# Shaping a minibinder against a BH2119-like protein

Our target is a BH2119-like protein from Bacillaceae, possibly just one domain of it, and our binder is a helical minibinder of 63 residues.

Here is the target: MTMVTKIINKEAFKAIGVKWIGTFEQAAKGEIKSFHKGFLERKNEIKSAVNPENIIGLSYHINENGFTYYLALEVEDTTVIPEKMELITVSAYAFASTEYKGKAVQEAYTGLYAWIKQNGYSLKQSELEHLEEYPGSFNPLKDTPELKINIPILV

And here is the starting binder: MKKITVQEFFEVLKKVIGLKEARRLIPMFVDNETIPLSNIEKAMKIIDPENAEKIIEEVKKRI

Modelled complex:
């Protein structure tokens, strides 16, 4: 699988989704994968989704031992928010972006970080660490990983 | 196979490259409860060659 990497500029956008907060150990034990599967069961409740086949995963860090992760669908209309979901406002960013299909997601991230450095870009310090995009039907418990990885950069 | 836990690796990263950089990188390593040393060696030599040797030495102390 050849990774295609490019710079993209995304304007600020709104999303509706679910929040997970946990430790890196909890994530490593599979809580993120279970969280993703749970979101698949509820994503159709987000009637205002502009692209329901593009699930957005947002990694934010709030403390030294863990992170906040959202799974969400982009929306324009925010008037109806399903029970136990919330509105997320994502700032505008420039990203280094790559698409990956395969079992070695860590290697995809490694390659993307290397690309950023090799091309003279700097990582942006932001609360958002990573933005991932998954096909709407992707099941992390069953499927080979398929995602777009987006890392904030300074341009 | 030599392995380190995600939490122990996070402590190594904090020690060598600081909290900010450690929390940026650790999410890419959370697929399993442990991380093979070989994966760390390959990744760190590519991502942060300046600090890779120190990181690898600290990991080896914990395995």
């Amino acid at each position: 699988m050849t990774m295609v990497t490019k710079i993209i500029n995304k304007e600020a956008f709104k999303a509706i989704g679910v929040k997970w907060i946990g430790t890196f150990e909890q994530a490593a034990k599979g809580e993120i994968k279970s969280f993703h599967k749970g979101f698949l069961e509820r994503k159709n409740e987000i009637k205002s989704a502009v692209n329901p086949e593009n699930i957005i995963g947002l990694s934010y860090h709030i403390n030294e031992n863990g992170f906040t992760y959202y799974l969400a669908l982009e929306v324009e209309d925010t008037t109806v928010i399903p029970e136990k979901m919330e509105l997320i406002t994502v700032s505008a960013y420039a990203f280094a972006s790559t698409e990956y299909k395969g079992k070695a997601v860590q290697e995809a991230y490694t390659g993307l970080y290397a690309w950023i450095k090799q091309n003279g870009y700097s990582l942006k310090q932001s609360e958002l660490e990573h933005l991932e995009e998954y096909p709407g039907s992707f099941n992390p418990l069953k499927d080979t990983p398929e995602l777009k990885i987006n890392i904030p950069i300074l341009v | 196979m030599k392995k380190i836990t995600v939490q122990e690796f996070f402590e190594v990263l904090k020690k060598v490259i600081g909290l900010k950089e450690a929390r940026r990188l650790i999410p890419m390593f959370v697929d399993n409860e442990t991380i093979p040393l070989s994966n760390i060696e390959k990744a760190m030599k590519i991502i942060d060659p300046e600090n890779a040797e120190k990181i690898i030495e600290e990991v080896k102390k914990r395995i």

The site draws on two helical stretches of the target, one carrying F24, A27 and A28, the other Q106, Y109, T110 and Y113. Strands and loops add a more polar surface, including H61, E64, Q125 and E129.

Every structure and outcome we discuss comes from computer prediction rather than measurement. Each variant is compared with the working design, the best so far, and each swap names a binder residue.

## K20Y+V30I+D31M

We compute K20Y+V30I+D31M against the starting binder, and the result is negative for binding. Tyrosine at 20 still touches the target's Q125 but gives up lysine's hydrogen bond. In the binder's loop, I30 trades the target's A27 for F67, and M31 reaches its V105. Meanwhile, the binder's R24 and L25 stop packing against the target's Y113, and R24 loses its salt bridge to E129, though its backbone gains a hydrogen bond to Y113. The losses may outweigh the gains, but we cannot single out one swap. We keep the starting binder.

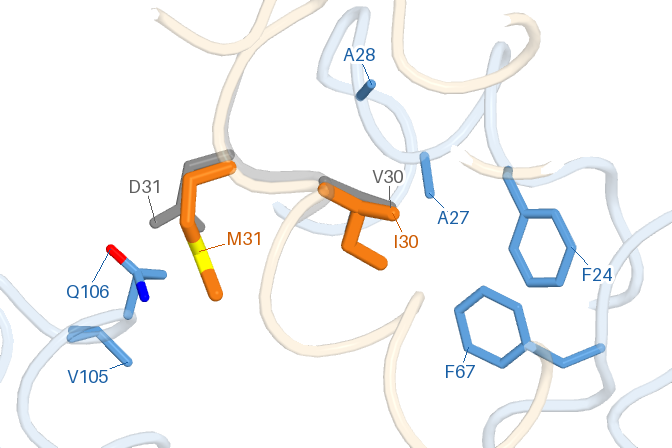
V30I and D31M, with old side chains in gray, new ones in orange and target residues, including F24, A28, F67 and V105, in blue. These views use one predicted model apiece and draw its polar contacts as dashes; a bond that most other predictions lack is treated as absent in the text.

## L25M

If L25M were made, binding would probably be compromised. Leucine, in the binder's second helix, rests against the target's Y113, whereas methionine finds no lasting contact. The binder's P27 picks up the target's F24, but its M28 lets go of Q106. Both side chains are hydrophobic, so leucine's branched shape may be what suits the ring. Leucine stays.

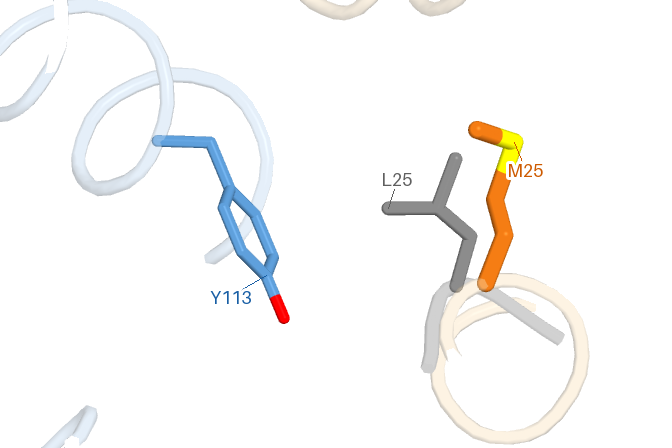
L25M beside the target's Y113.

## L19N+L25F+E33D

With L19N+L25F+E33D, the binder is predicted to hold the target less firmly. Asparagine at 19 keeps contact with the target's E64, but phenylalanine at 25 fails to settle against Y113. The shorter D33 only grazes the target's K29, although the binder's D31 gains a salt bridge to the target's K33. The loss at 25 echoes what methionine did, though any of these swaps could contribute. We leave them behind.

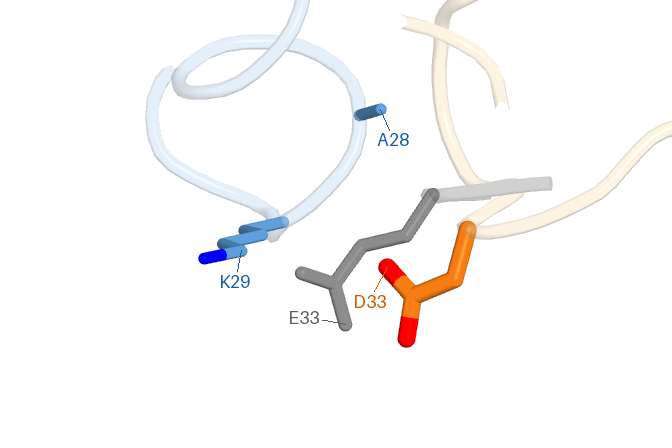
E33D near the target's A28 and K29.

## R24K+L25Q+E33N

Computed against the working design, R24K+L25Q+E33N is strongly negative for binding. The model cannot place the binder reliably, so we have no new contacts to read. We know only what is replaced: an arginine that meets the target's Y113, L123 and E129, the leucine on Y113, and a glutamate touching K29. The blame cannot be divided, and none of these swaps is kept.

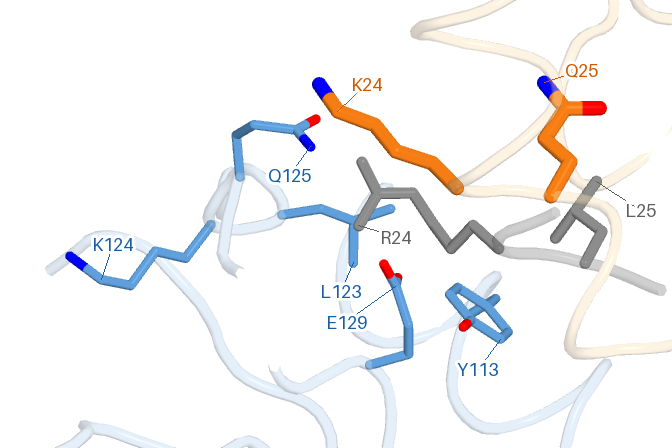
R24K and L25Q with the target's Y113, L123 and E129.

## L25A

If L25A were made, binding would probably be severely compromised. Again no trustworthy arrangement emerges, this time after a single swap. Alanine has only a methyl group to offer where leucine meets the target's Y113, so we infer that leucine's bulk helps seat the binder. The working design stands.

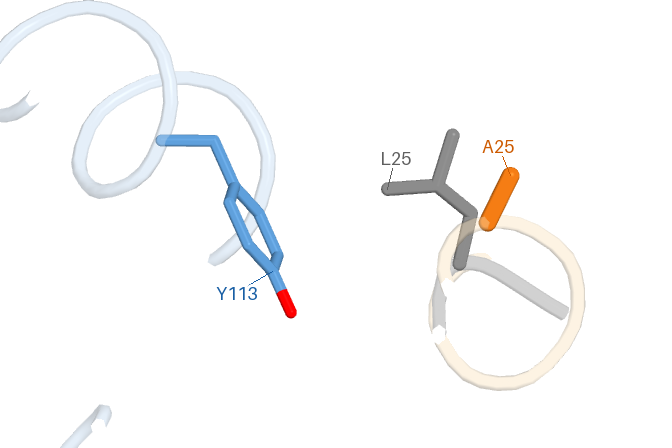
L25A next to the target's Y113.

## R24H

With R24H, the binder is expected to hold the target about as firmly. Histidine keeps the packing against the target's Y113 and L123, replaces the E129 salt bridge with a hydrogen bond, and adds backbone hydrogen bonds to Y113 and H130. Both side chains combine a flat group with hydrogen-bond donors, which may explain why they are interchangeable here. With no clear gain, we keep arginine.

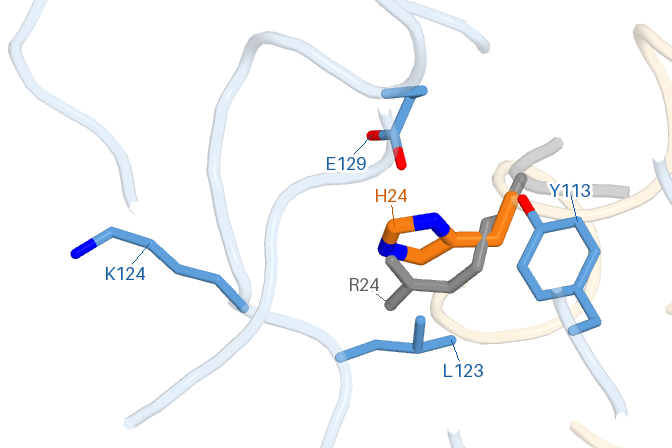
R24H among the target's Y113, L123, K124 and E129.

## L25D

For L25D, the computed comparison is negative for binding. Aspartate only brushes the target's Y113, and the binder shifts, its V6 leaving the target's F24 and A28 for Q106. A short, charged side chain seems a poor substitute for leucine against an aromatic ring. We keep L25.

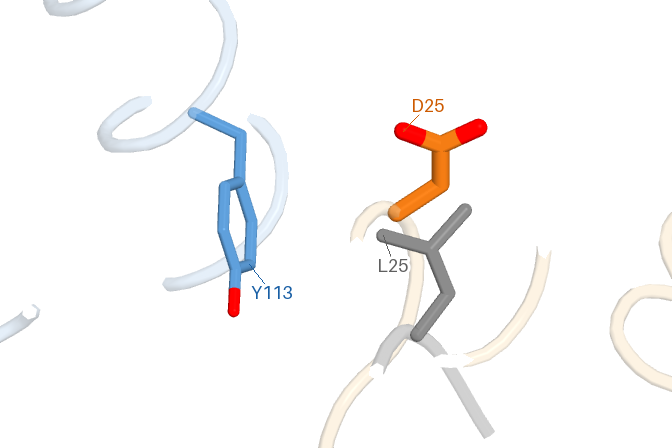
L25D and the target's Y113.

## Q7Y

If Q7Y were made, binding would probably be much the same. Glutamine, in the binder's first helix, skims the target's N65, and tyrosine skims its E25 instead. Despite small contact gains elsewhere, the ring finds little to lie against, which likely explains the indifference. Glutamine stays.

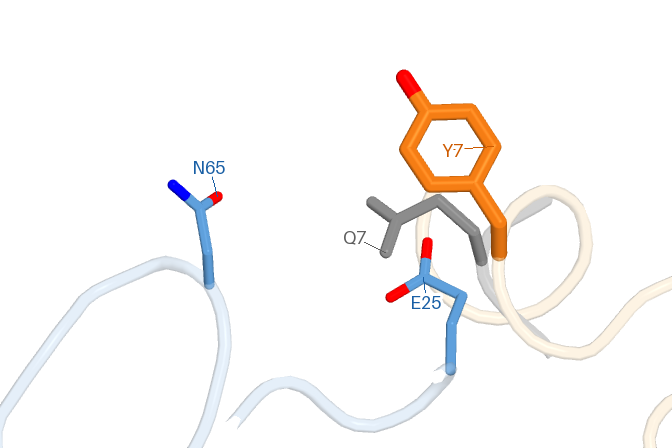
Q7Y near the target's E25 and N65.

## F10Y+I26A+V30I

With F10Y+I26A+V30I, the binder is predicted to hold the target more firmly. All three positions gather around the target's F24. Y10 keeps that contact while losing E64, and A26 still touches the ring despite its smaller size. I30 now reaches F24 as well as A27 and A28, and the binder's P27 joins in. Perhaps trimming one side chain and enlarging another makes a better cradle for the ring. V30I also appeared in our unfavorable first variant, so the credit belongs to the combination, which becomes the working design.

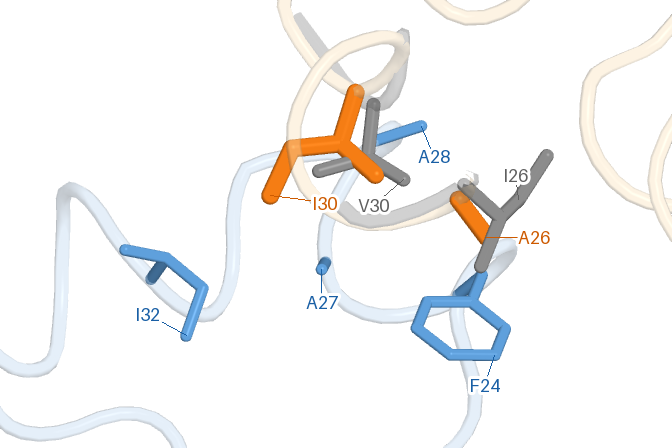
V30I and I26A around the target's F24, A27, A28 and I32.

## R23K

Computed against this new working design, R23K is essentially flat for binding. Like arginine, lysine in the second helix lies against the target's H61. It adds hydrogen bonds involving the backbone of each partner, yet these bring no clear benefit. One long, positive side chain seems as good as the other, and we keep arginine.

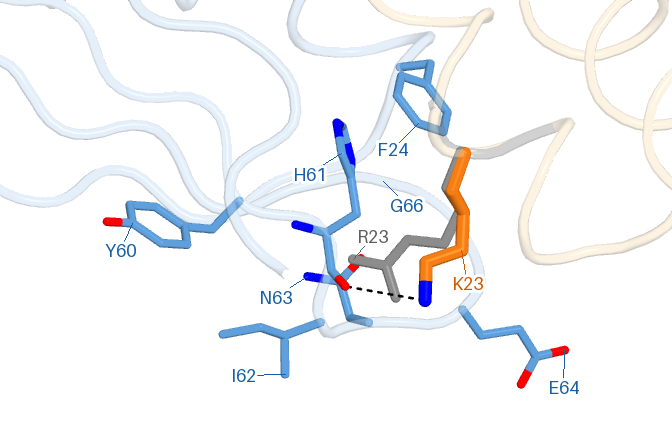
R23K with the target's H61 and neighbors including F24, I62 and E64.

## L19G+E21M+R23L

If L19G+E21M+R23L were made, binding would probably be little changed. Position 19 has no stable contact before or after. M21 newly reaches the target's L123, and L23 touches F24 and E64 as well as H61. But the binder's I30 loses the target's F24, its V6 loses A28, and its P27 loses H130. Gains and losses may simply cancel, and the swaps are not carried forward.

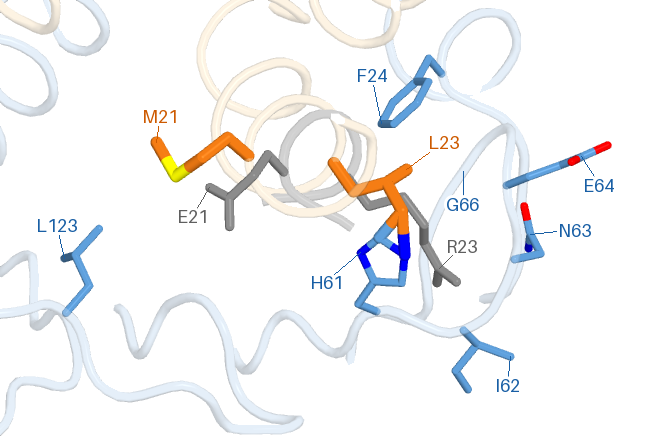
R23L and E21M with target residues including F24, H61, E64 and L123.

## M28Q

With M28Q, the binder is expected to hold the target far less firmly. Methionine, late in the second helix, stretches across the target's Q106, Y109, T110 and Y113. Glutamine keeps only the tyrosines. It is similar in length, but its amide needs hydrogen-bond partners and presumably fares badly on a surface that suits a flexible, nonpolar chain. Methionine stays.

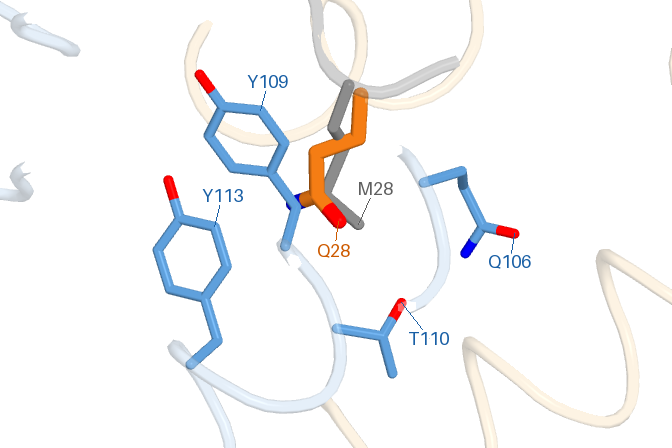
M28Q against the target's Q106, Y109, T110 and Y113.

## I47F

We compute I47F against the working design, and it is strongly negative for binding. Isoleucine, in the third helix, touches the target's T110 and Y113. Phenylalanine retains only Y113, and the binder's L25 loses its own contact with that ring. The larger, rigid side chain may crowd a closely fitted cluster. We keep isoleucine.

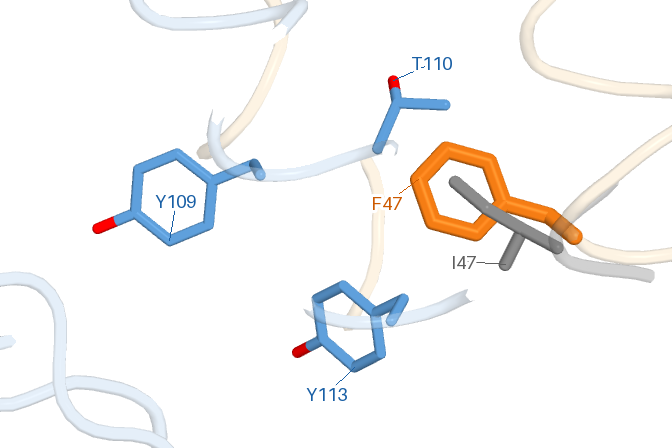
I47F near the target's Y109, T110 and Y113.

## R23S

If R23S were made, binding would probably be improved. Serine stays against the target's H61 and adds a hydrogen bond to it. The binder's Q7 gains hydrogen bonds to the target's backbone at F24, E25 and N65, while a few contacts go, including the bond from the binder's K20 to Q125. Lysine also hydrogen-bonded here without a clear gain, so serine's small size may matter too, perhaps letting the helix settle closer. R23S enters the working design.

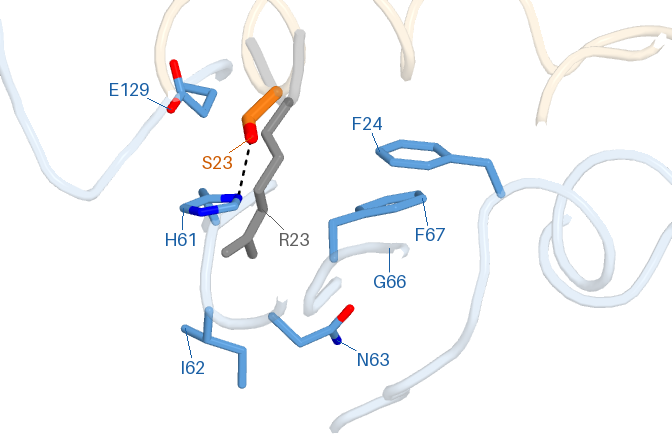
R23S with target residues including F24, H61, F67 and E129.

## A43V

With A43V, the binder is predicted to hold the target more firmly. Alanine, in the third helix, scarcely reaches the target's Q106 and T110, whereas valine makes solid contact with Q106, plausibly filling a small gap. The binder's V6 regains the target's F24, its P27 regains H130, and its E21 hydrogen-bonds to Q125. The new bonds from the binder's Q7 vanish, suggesting that they are dispensable. We carry A43V forward.

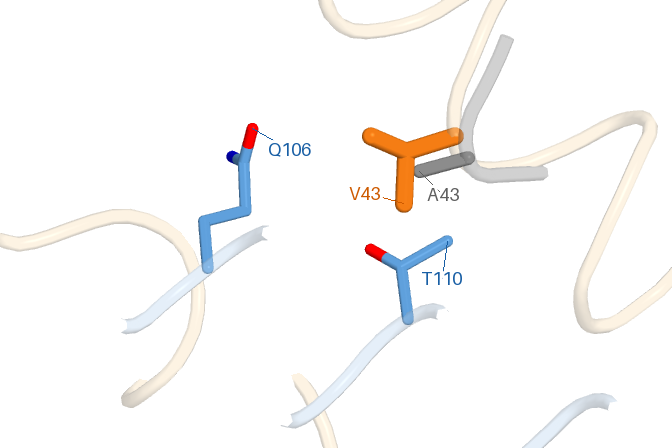
A43V beside the target's Q106 and T110.

## Y10W

For Y10W, the computed comparison is negative for binding. By now, the binder's Y10 lies against the target's F24, E64 and N65 and hydrogen-bonds to the backbone of E64. Tryptophan keeps that bond and the F24 contact but no longer nestles against the loop. Farther away, the binder's R24 and L25 lose their packing against the target's Y113. The larger ring may nudge the whole binder out of position, and tyrosine stays.

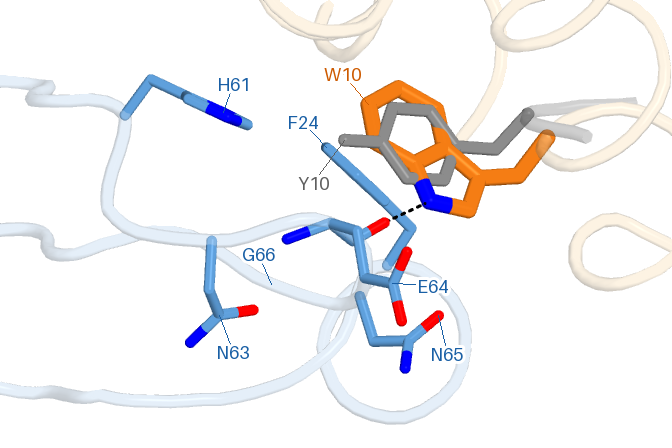
Y10W with target residues including F24, E64 and N65.

## The resulting design

The best design overall carries F10Y+R23S+I26A+V30I+A43V. It is predicted to bind far better than the starting binder, and its interface is modelled with confidence.

Here is its sequence: MKKITVQEFYEVLKKVIGLKEASRLAPMFIDNETIPLSNIEKVMKIIDPENAEKIIEEVKKRI

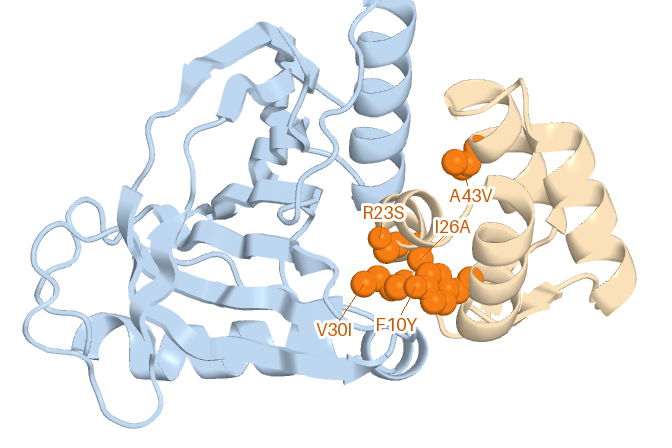
The whole final complex, with the target in pale blue, the binder in pale orange and side chains that differ from the start as orange spheres.

## What this target wants

The predictions favor a closely fitted nonpolar cluster around the target's Y113 and T110. On the binder, that means leucine at 25, methionine at 28 and isoleucine at 47, with valine at 43 reaching the target's Q106. They disfavor smaller, charged or differently shaped replacements at 25, a polar amide at 28 and an aromatic ring at 47.

Around the target's F24, they favor the combination of binder Y10, A26 and I30, supported by V6 and P27. Tryptophan at 10 appears too large.

On the polar side, they favor a small hydrogen-bonding serine at binder position 23, which in the final model engages the target's H61 and E129. Position 24 accepts arginine or histidine, each able to lie against the target's Y113 and L123 while offering hydrogen bonds. Throughout, the predictions favor side chains that fit without displacing their neighbors, since a new contact can cost an existing one elsewhere.